The target is a protein of the nuclear transport factor 2 family. The site runs along its N-terminal helix and a neighbouring stretch of strand and loop, and the binder is a nanobody. Every structure and binding outcome here is a prediction, with no measurement behind it.

Target sequence: MLKQEVLDAALARADALRRRDGEQLRRLLHPQFRWVSHKGDHFDRDSYLKSNTEGQNTWHAQILEEPEITILGTAAVLTCTVKDDVSNSAGRRHYRMPMTQVWVHEGTWKLVAGHAGPLIESP

Starting nanobody: QLQLVESGGGLVQAGGSLRLSCTASGSDISMGWFRQGPGKEREFVAYILWSDGKTFYADSVKGRFTISRDNAKNTLYLQMNSLKSEDTAVYYCAAYDVGPPSRYVWGKGTRVTVSS

The predicted pose of the binder on its target:
């Protein structure tokens, strides 16, 4: 039940990235949200929203493989491997990388922190 | 054990319609459809979340396909309209089982063939 709610929120985030849906991303992100990309770049909520709605990348899909969710009171830690299908002016690329997401429940589940990487070579 | 059983596949002419069904042995799970065309990798088609019923579609099917669920029957549907030859594939029902272990659970698939 709670684990399925967290997974559903994570899937909604992946879809919002694909659709460049800034309104949905904003609803899913905690005001104190922080993200670290596989390149080591740091984002807060506003810079993350700008990057993923106005940036050069087009997300075709983000698939969460083998998600594991730990519920700790009103917080949840989700770990998985993501399989990203992304393109830009230089072409279409497929990435795999470990990902950790920290969610907190404040009326709804909100993503408060996340880290992706390093990249794993696809077979 | 979560089990998914698809039905409703068949042969249809381009421009036609089909409705796929998937019956699940469990409840309170998010479910979706994937497909695998000849010589291609399995690809996402559509998904529906358990928690709020929000739906997601691949760009290639948006506006033509509609995913829905009947919670009383534990049955997932895919209404496929305006079918094209590129929709020819084996269609798989899938669910995220949040386990342990957490993983996708797949049905056996149902074949859809779209002829011109």
């Amino acid at each position: 039940m709670l684990k399925q709610e967290v997974l559903d929120a994570a899937l909604a985030r992946a879809d919002a990235l694909r659709r460049r849906d800034g309104e949905q991303l904003r609803r899913l992100l905690h005001p104190q949200f922080r993200w670290v990309s596989h390149k080591g770049d740091h984002f807060d909520r506003d810079s993350y929203l700008k990057s993923n709605t106005e940036g050069q990348n087009t997300w075709h899909a983000q698939i969460l493989e083998e998600p594991e969710i730990t519920i700790l009171g009103t917080a949840a830690v989700l770990t998985c491997t993501v399989k990203d299908d992304v393109s830009n002016s230089a072409g279409r690329r497929h990435y795999r990388m470990p990902m950790t997401q920290v969610w907190v429940h404040e009326g709804t589940w909100k993503l408060v922190a996340g880290h992706a990487g390093p990249l794993i070579e696809s077979p | 054990q979560l089990q998914l059983v698809e039905s409703g596949g068949g042969l249809v002419q381009a421009g036609g319609s089909l409705r796929l069904s998937c019956t699940a042995s469990g409840s309170d799970i998010s479910m979706g459809w994937f497909r695998q065309g000849p010589g291609k990798e399995r690809e996402f088609v559509a998904y529906i979340l358990w928690s709020d019923g929000k739906t997601f579609y691949a760009d290639s099917v948006k506006g033509r396909f509609t995913i829905s669920r009947d919670n009383a029957k534990n049955t997932l549907y895919l209404q496929m309209n305006s079918l094209k030859s590129e929709d020819t594939a084996v269609y798989y029902c899938a669910a995220y089982d949040v386990g342990p272990p957490s993983r996708y659970v797949w049905g056996k698939g149902t074949r859809v063939t779209v002829s011109s």

Numbering is sequential along each chain, with no antibody scheme applied. Each step makes swaps in the nanobody and is compared with the working design, the best version so far.

Step 1, D28N in CDR1, leaves predicted affinity about level, so it is not kept. Asp28 only grazes the target's Met1 and Gln4. Asparagine rests against Met1, apparently too peripheral a contact to matter.

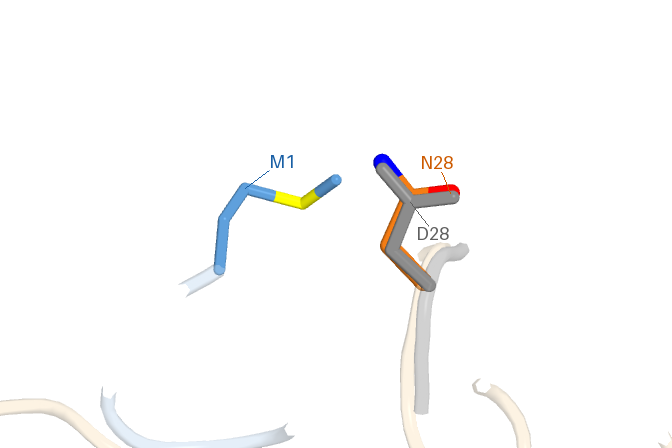
D28N beside target Met1, with the old side chain gray, the new one orange and target residues blue. Throughout, dashed lines are the polar contacts of just the one model drawn; some don't hold up in repeat predictions, and the text doesn't count them.

Step 2 pairs S51R with F56R, for a large predicted loss. In the CDR2 region, Ser51 hydrogen-bonds to the target's Asp8, while Phe56 covers its Leu11, Ala12 and Asp15. With both replaced, no reliable binding pose emerges, perhaps because long, charged arginines fit poorly against the helix.

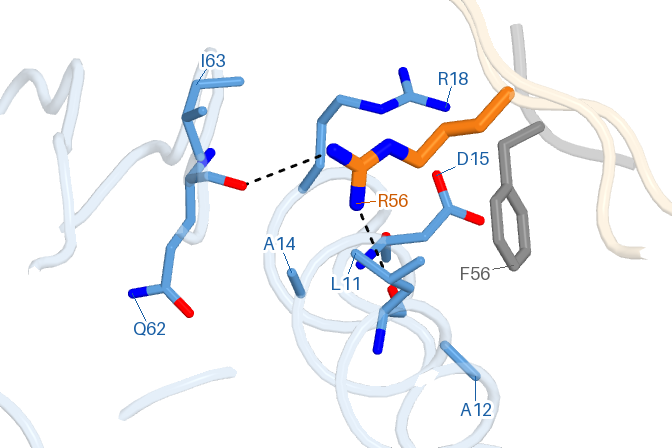
F56R near target Leu11, Ala12 and Asp15.

Step 3, Y104W in CDR3, comes out ahead in the prediction and joins the working design. Tyrosine hardly reaches the target's Leu64, whereas tryptophan hydrogen-bonds to its backbone. That plausibly outweighs the contact lost between binder Phe56 and target Leu11.

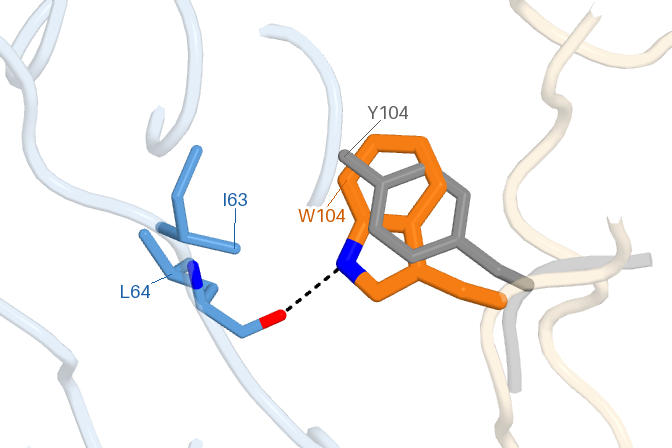
Y104W beside target Ile63 and Leu64.

Step 4, S30T in CDR1, brings a large predicted gain and is carried forward. Threonine keeps serine's hydrogen bonds to the target's Gln4 and Asp8, adds a backbone bond to Gln4 and nestles against Leu7. Its extra methyl group likely supplies hydrophobic contact without sacrificing the hydroxyl.

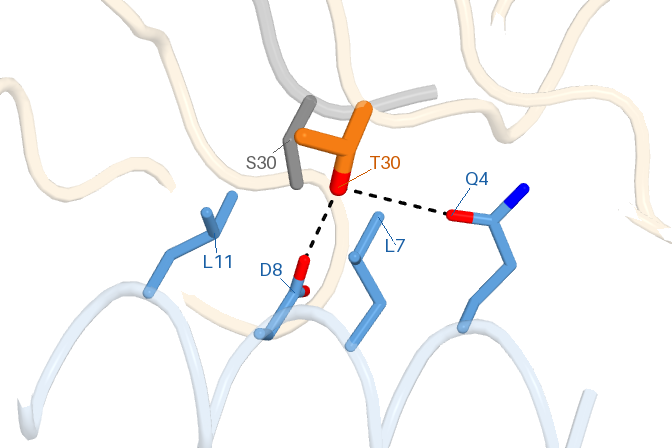
S30T among target Gln4, Leu7, Asp8 and Leu11.

Step 5 combines S51D and Y96R, and predicted affinity is far lower. The variant finds no convincing pose. Aspartate may repel the target's Asp8, while arginine removes a CDR3 ring that lies across the target's Gln4, Leu7, Pro67 and Ile69. Either could be responsible.

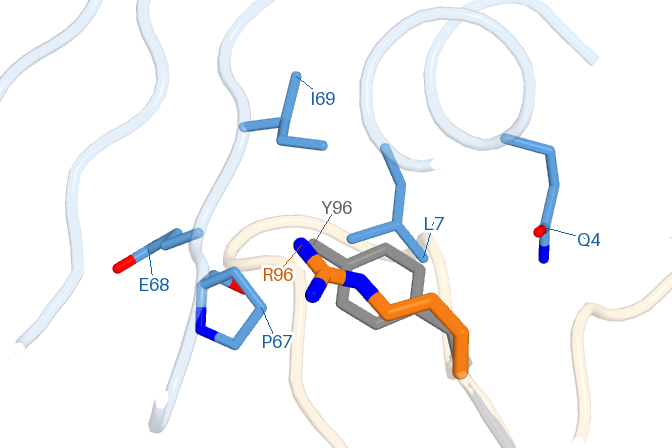
Y96R laid onto the earlier pose, near target Leu7, Pro67 and Ile69.

Step 6, T30V, is expected to hurt. Valine has threonine's shape but no hydroxyl, and it holds no lasting contact with the target. The hydrogen bonds to the target's Gln4 and Asp8 therefore seem to be what seats this residue.

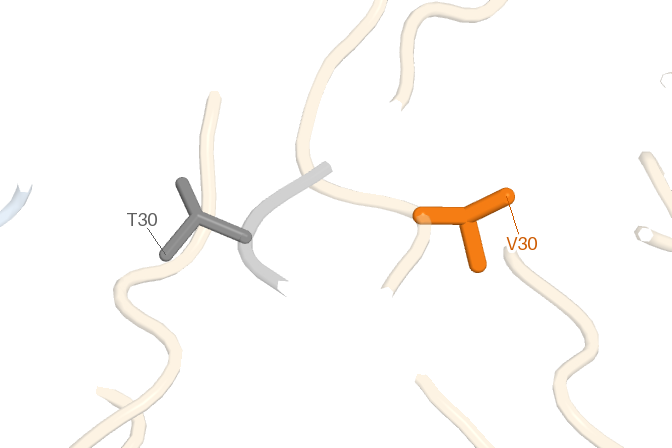
T30V with the old binder laid onto the new pose and no target residue close enough to draw.

Step 7, Y47K with V98E, is predicted to diminish binding sharply. Tyr47, just before CDR2, leans on the target's Leu11, and Val98 in CDR3 touches its Lys3 and Gln4. Charges may be costly in these packed positions, and the variant cannot be placed with confidence.

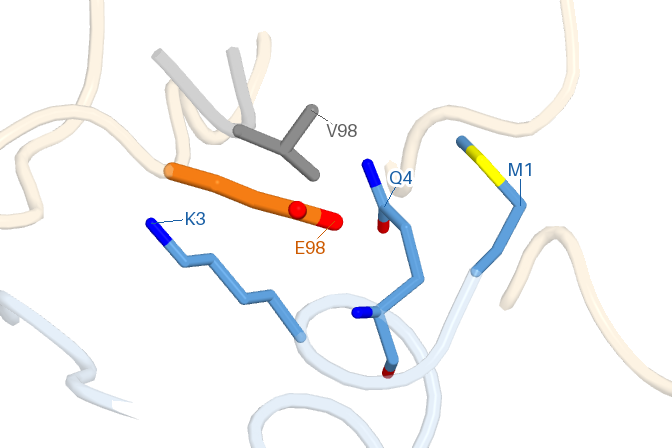
V98E laid onto the earlier pose, near target Met1, Lys3 and Gln4.

Step 8, Y96I with R103M, comes out far behind in the prediction. Isoleucine still touches the target's Leu7 and Pro67 but gives up Gln4, Ile69 and Tyr96's hydrogen bonds. Binder Arg103 was scarcely involved, making Y96I the likelier cause, though it is not tested alone.

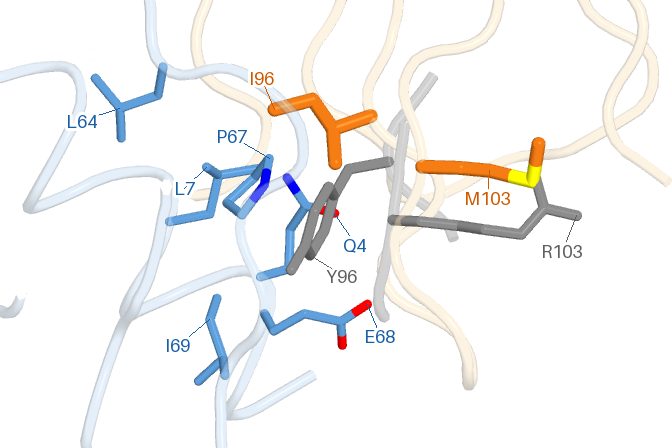
Y96I and R103M near target Gln4, Leu7, Pro67 and Ile69.

Step 9 makes Y47Q and W104Y, a large predicted loss. Glutamine still meets the target's Leu11. Tyrosine, however, keeps only the target's Pro67, where tryptophan also reached Leu7, Leu11 and the Leu64 backbone. This fits the preference for the larger ring in step 3.

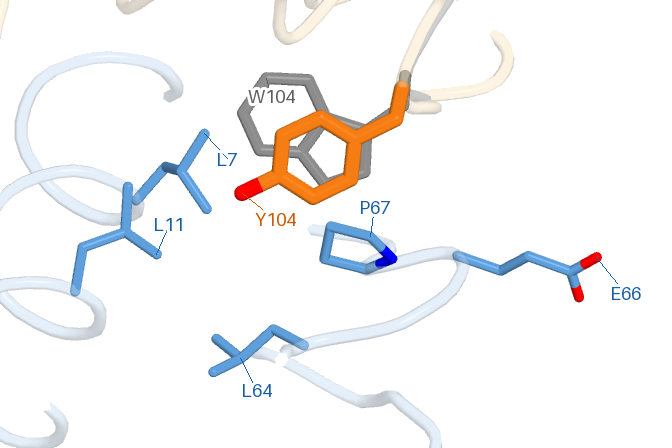
W104Y among target Leu7, Leu11, Leu64 and Pro67.

Step 10, I29R with Y96F, is a predicted tie, and the working design stands. Either residue at binder position 29 merely brushes the target's Gln4. Phenylalanine loses tyrosine's hydrogen bonds but still spans the target's Leu7, Pro67 and Ile69, suggesting that the ring matters more than the hydroxyl.

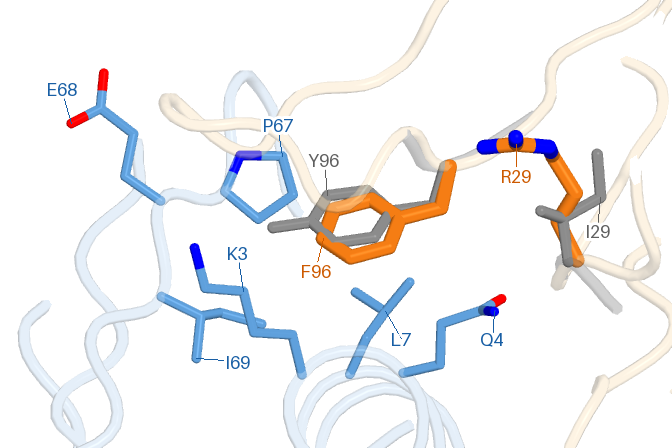
Y96F and I29R near target Lys3, Gln4, Leu7 and Pro67.

In step 11, I29Y and Y96R are expected to hurt severely. No dependable pose forms, so there are no new contacts to read. As in step 5, arginine replaces the binder's Tyr96, and it probably suits that hydrophobic patch poorly.

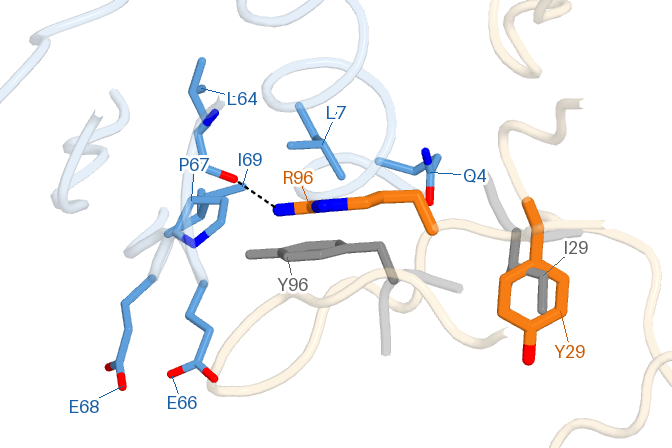
Y96R and I29Y near target Gln4, Leu7, Pro67 and Ile69.

Step 12, F56L, makes little predicted difference and is not adopted. Leucine lets go of the target's Ala12 but still covers Leu11 and Asp15, so a smaller hydrophobic side chain appears sufficient here.

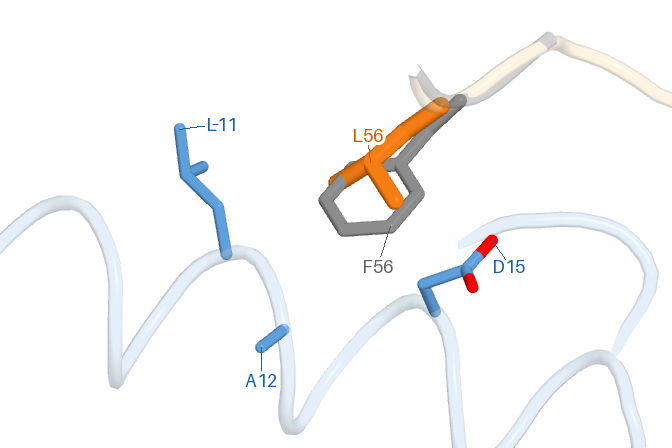
F56L against target Leu11, Ala12 and Asp15.

With Y47L and R103T in step 13, predicted affinity is lower. Leucine retains the contact with the target's Leu11, and threonine, like arginine, only skims its Pro67. These local contacts do not explain the loss, although elsewhere binder Thr30 slips off target Leu7.

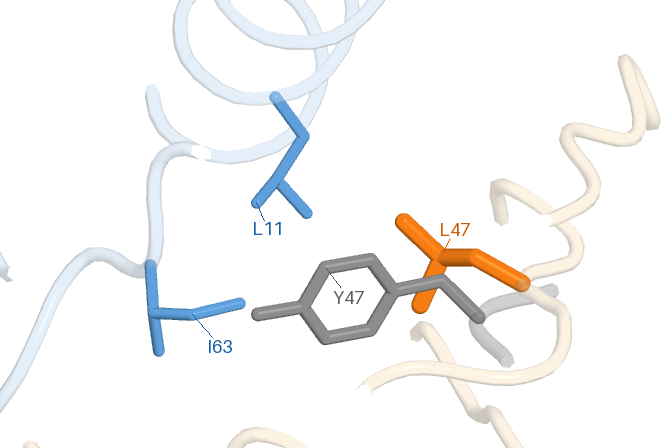
Y47L beside target Leu11 and Ile63.

Step 14 joins Y96I to S102R and falls far behind in the prediction. Isoleucine again covers less of the target than tyrosine. Arginine forfeits Ser102's hydrogen bond to the target's Ile69 backbone and brings positive charge near its Lys3, so both swaps may contribute.

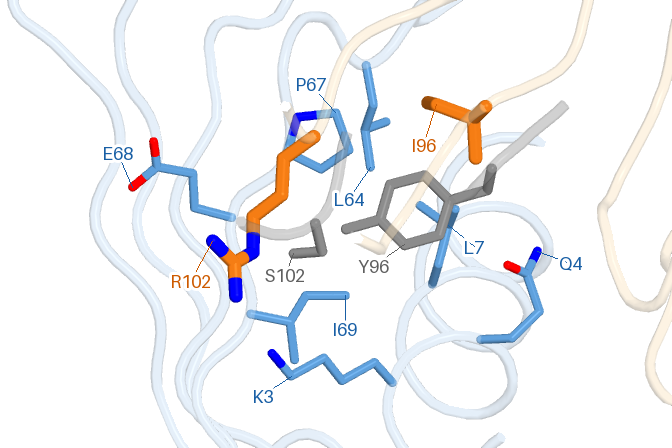
Y96I and S102R near target Lys3, Leu7, Glu68 and Ile69.

Step 15, W50Y with V98S, is predicted to boost binding, and both swaps are kept. In CDR2, tyrosine releases the target's Met1 and Glu5 while preserving contact with Gln4 and a backbone bond to Asp8. Serine adds a hydrogen bond to the target's Gln4 as binder Thr30 loses one. Farther off, binder Glu41 gains a salt bridge to target Arg96. Smaller, more polar residues may suit this end of the helix, but neither swap can be credited alone.

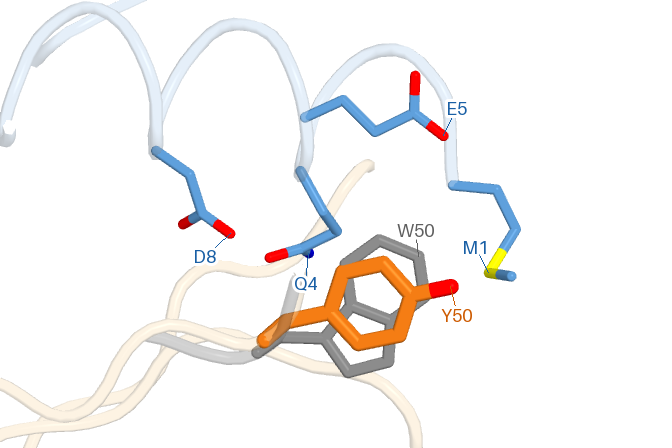
W50Y near target Met1, Gln4, Glu5 and Asp8.

Step 16, L49Y in CDR2, gives a large predicted loss. Leucine sits against the target's Asp8 and Leu11. Tyrosine keeps both and also reaches Ala12, bonding to its backbone, yet the binder loses Phe56's contact there and Glu41's salt bridge. The bulkier ring may be crowding its neighbours.

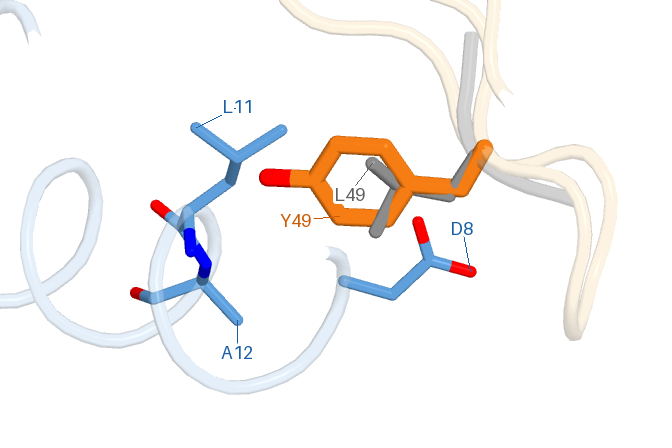
L49Y against target Asp8, Leu11 and Ala12.

Step 17, S102E with W104M, comes out behind in the prediction. Glutamate keeps the bond to the target's Ile69 backbone and adds a salt bridge to Lys3. Methionine, though, loses tryptophan's contact with the target's Leu7, which binder Thr30 also leaves. Lost packing may outweigh the new charge pair.

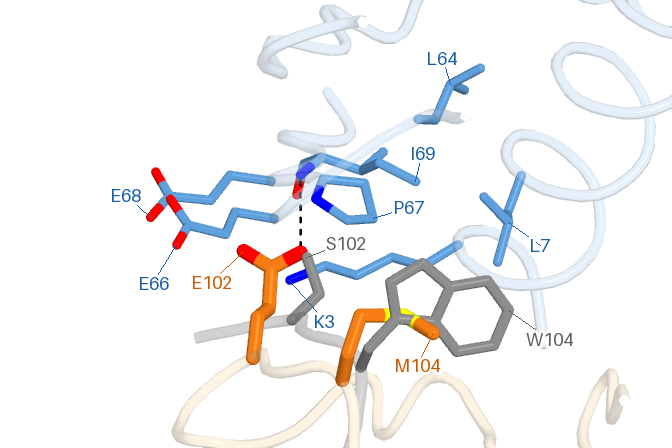
S102E and W104M near target Lys3, Leu7, Pro67 and Ile69.

Step 18 introduces I29L and Y96E, and predicted affinity is much lower. Ile29 had touched the target's Gln4, and Tyr96 had covered its Leu7, Pro67 and Ile69. The variant has no trustworthy pose, plausibly because burying glutamate on that patch is costly.

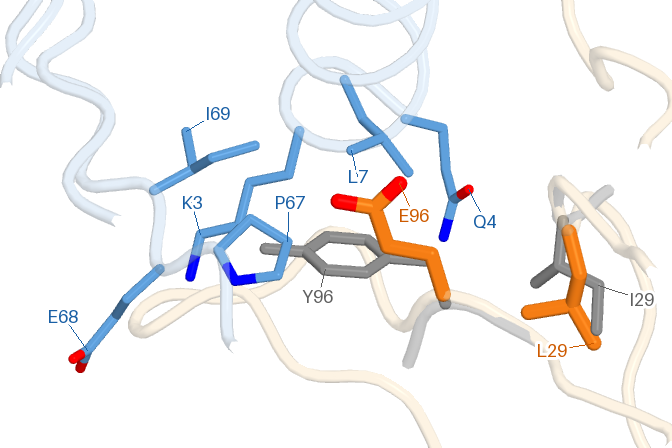
Y96E and I29L laid onto the earlier pose, near target Gln4, Leu7 and Pro67.

The best design overall is the one from step 15. It carries S30T, W50Y, V98S and Y104W, and comes out far ahead of the start in the prediction.

Final nanobody: QLQLVESGGGLVQAGGSLRLSCTASGSDITMGWFRQGPGKEREFVAYILYSDGKTFYADSVKGRFTISRDNAKNTLYLQMNSLKSEDTAVYYCAAYDSGPPSRWVWGKGTRVTVSS

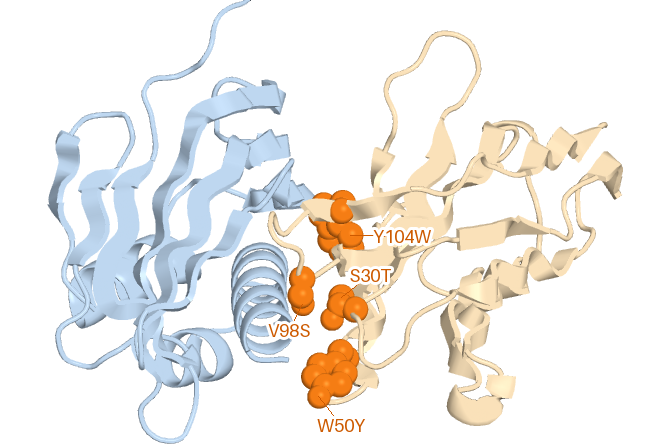
The final complex, with the target pale blue, the binder pale orange and side chains that differ from the start as orange spheres.

The predictions favor a binder that covers the target's hydrophobic Leu7, Leu11, Pro67 and Ile69 while hydrogen-bonding to its Gln4 and Asp8. On the nanobody, that means threonine at 30, tryptophan at 104 and an aromatic ring at 96. Leucine fares far better than tyrosine at 49, while 56 accepts phenylalanine or leucine. Paired swaps give less direct support for Tyr47, Ser51, Ser102 and the combination of Tyr50 with Ser98.

The predictions argue against removing the hydroxyl at binder position 30, adding bulk at 49 or shrinking the side chain at 104. Charges at 47, 51, 56, 96 and 98 also look best avoided: each appears only in a double swap, but every such variant shows a large predicted loss.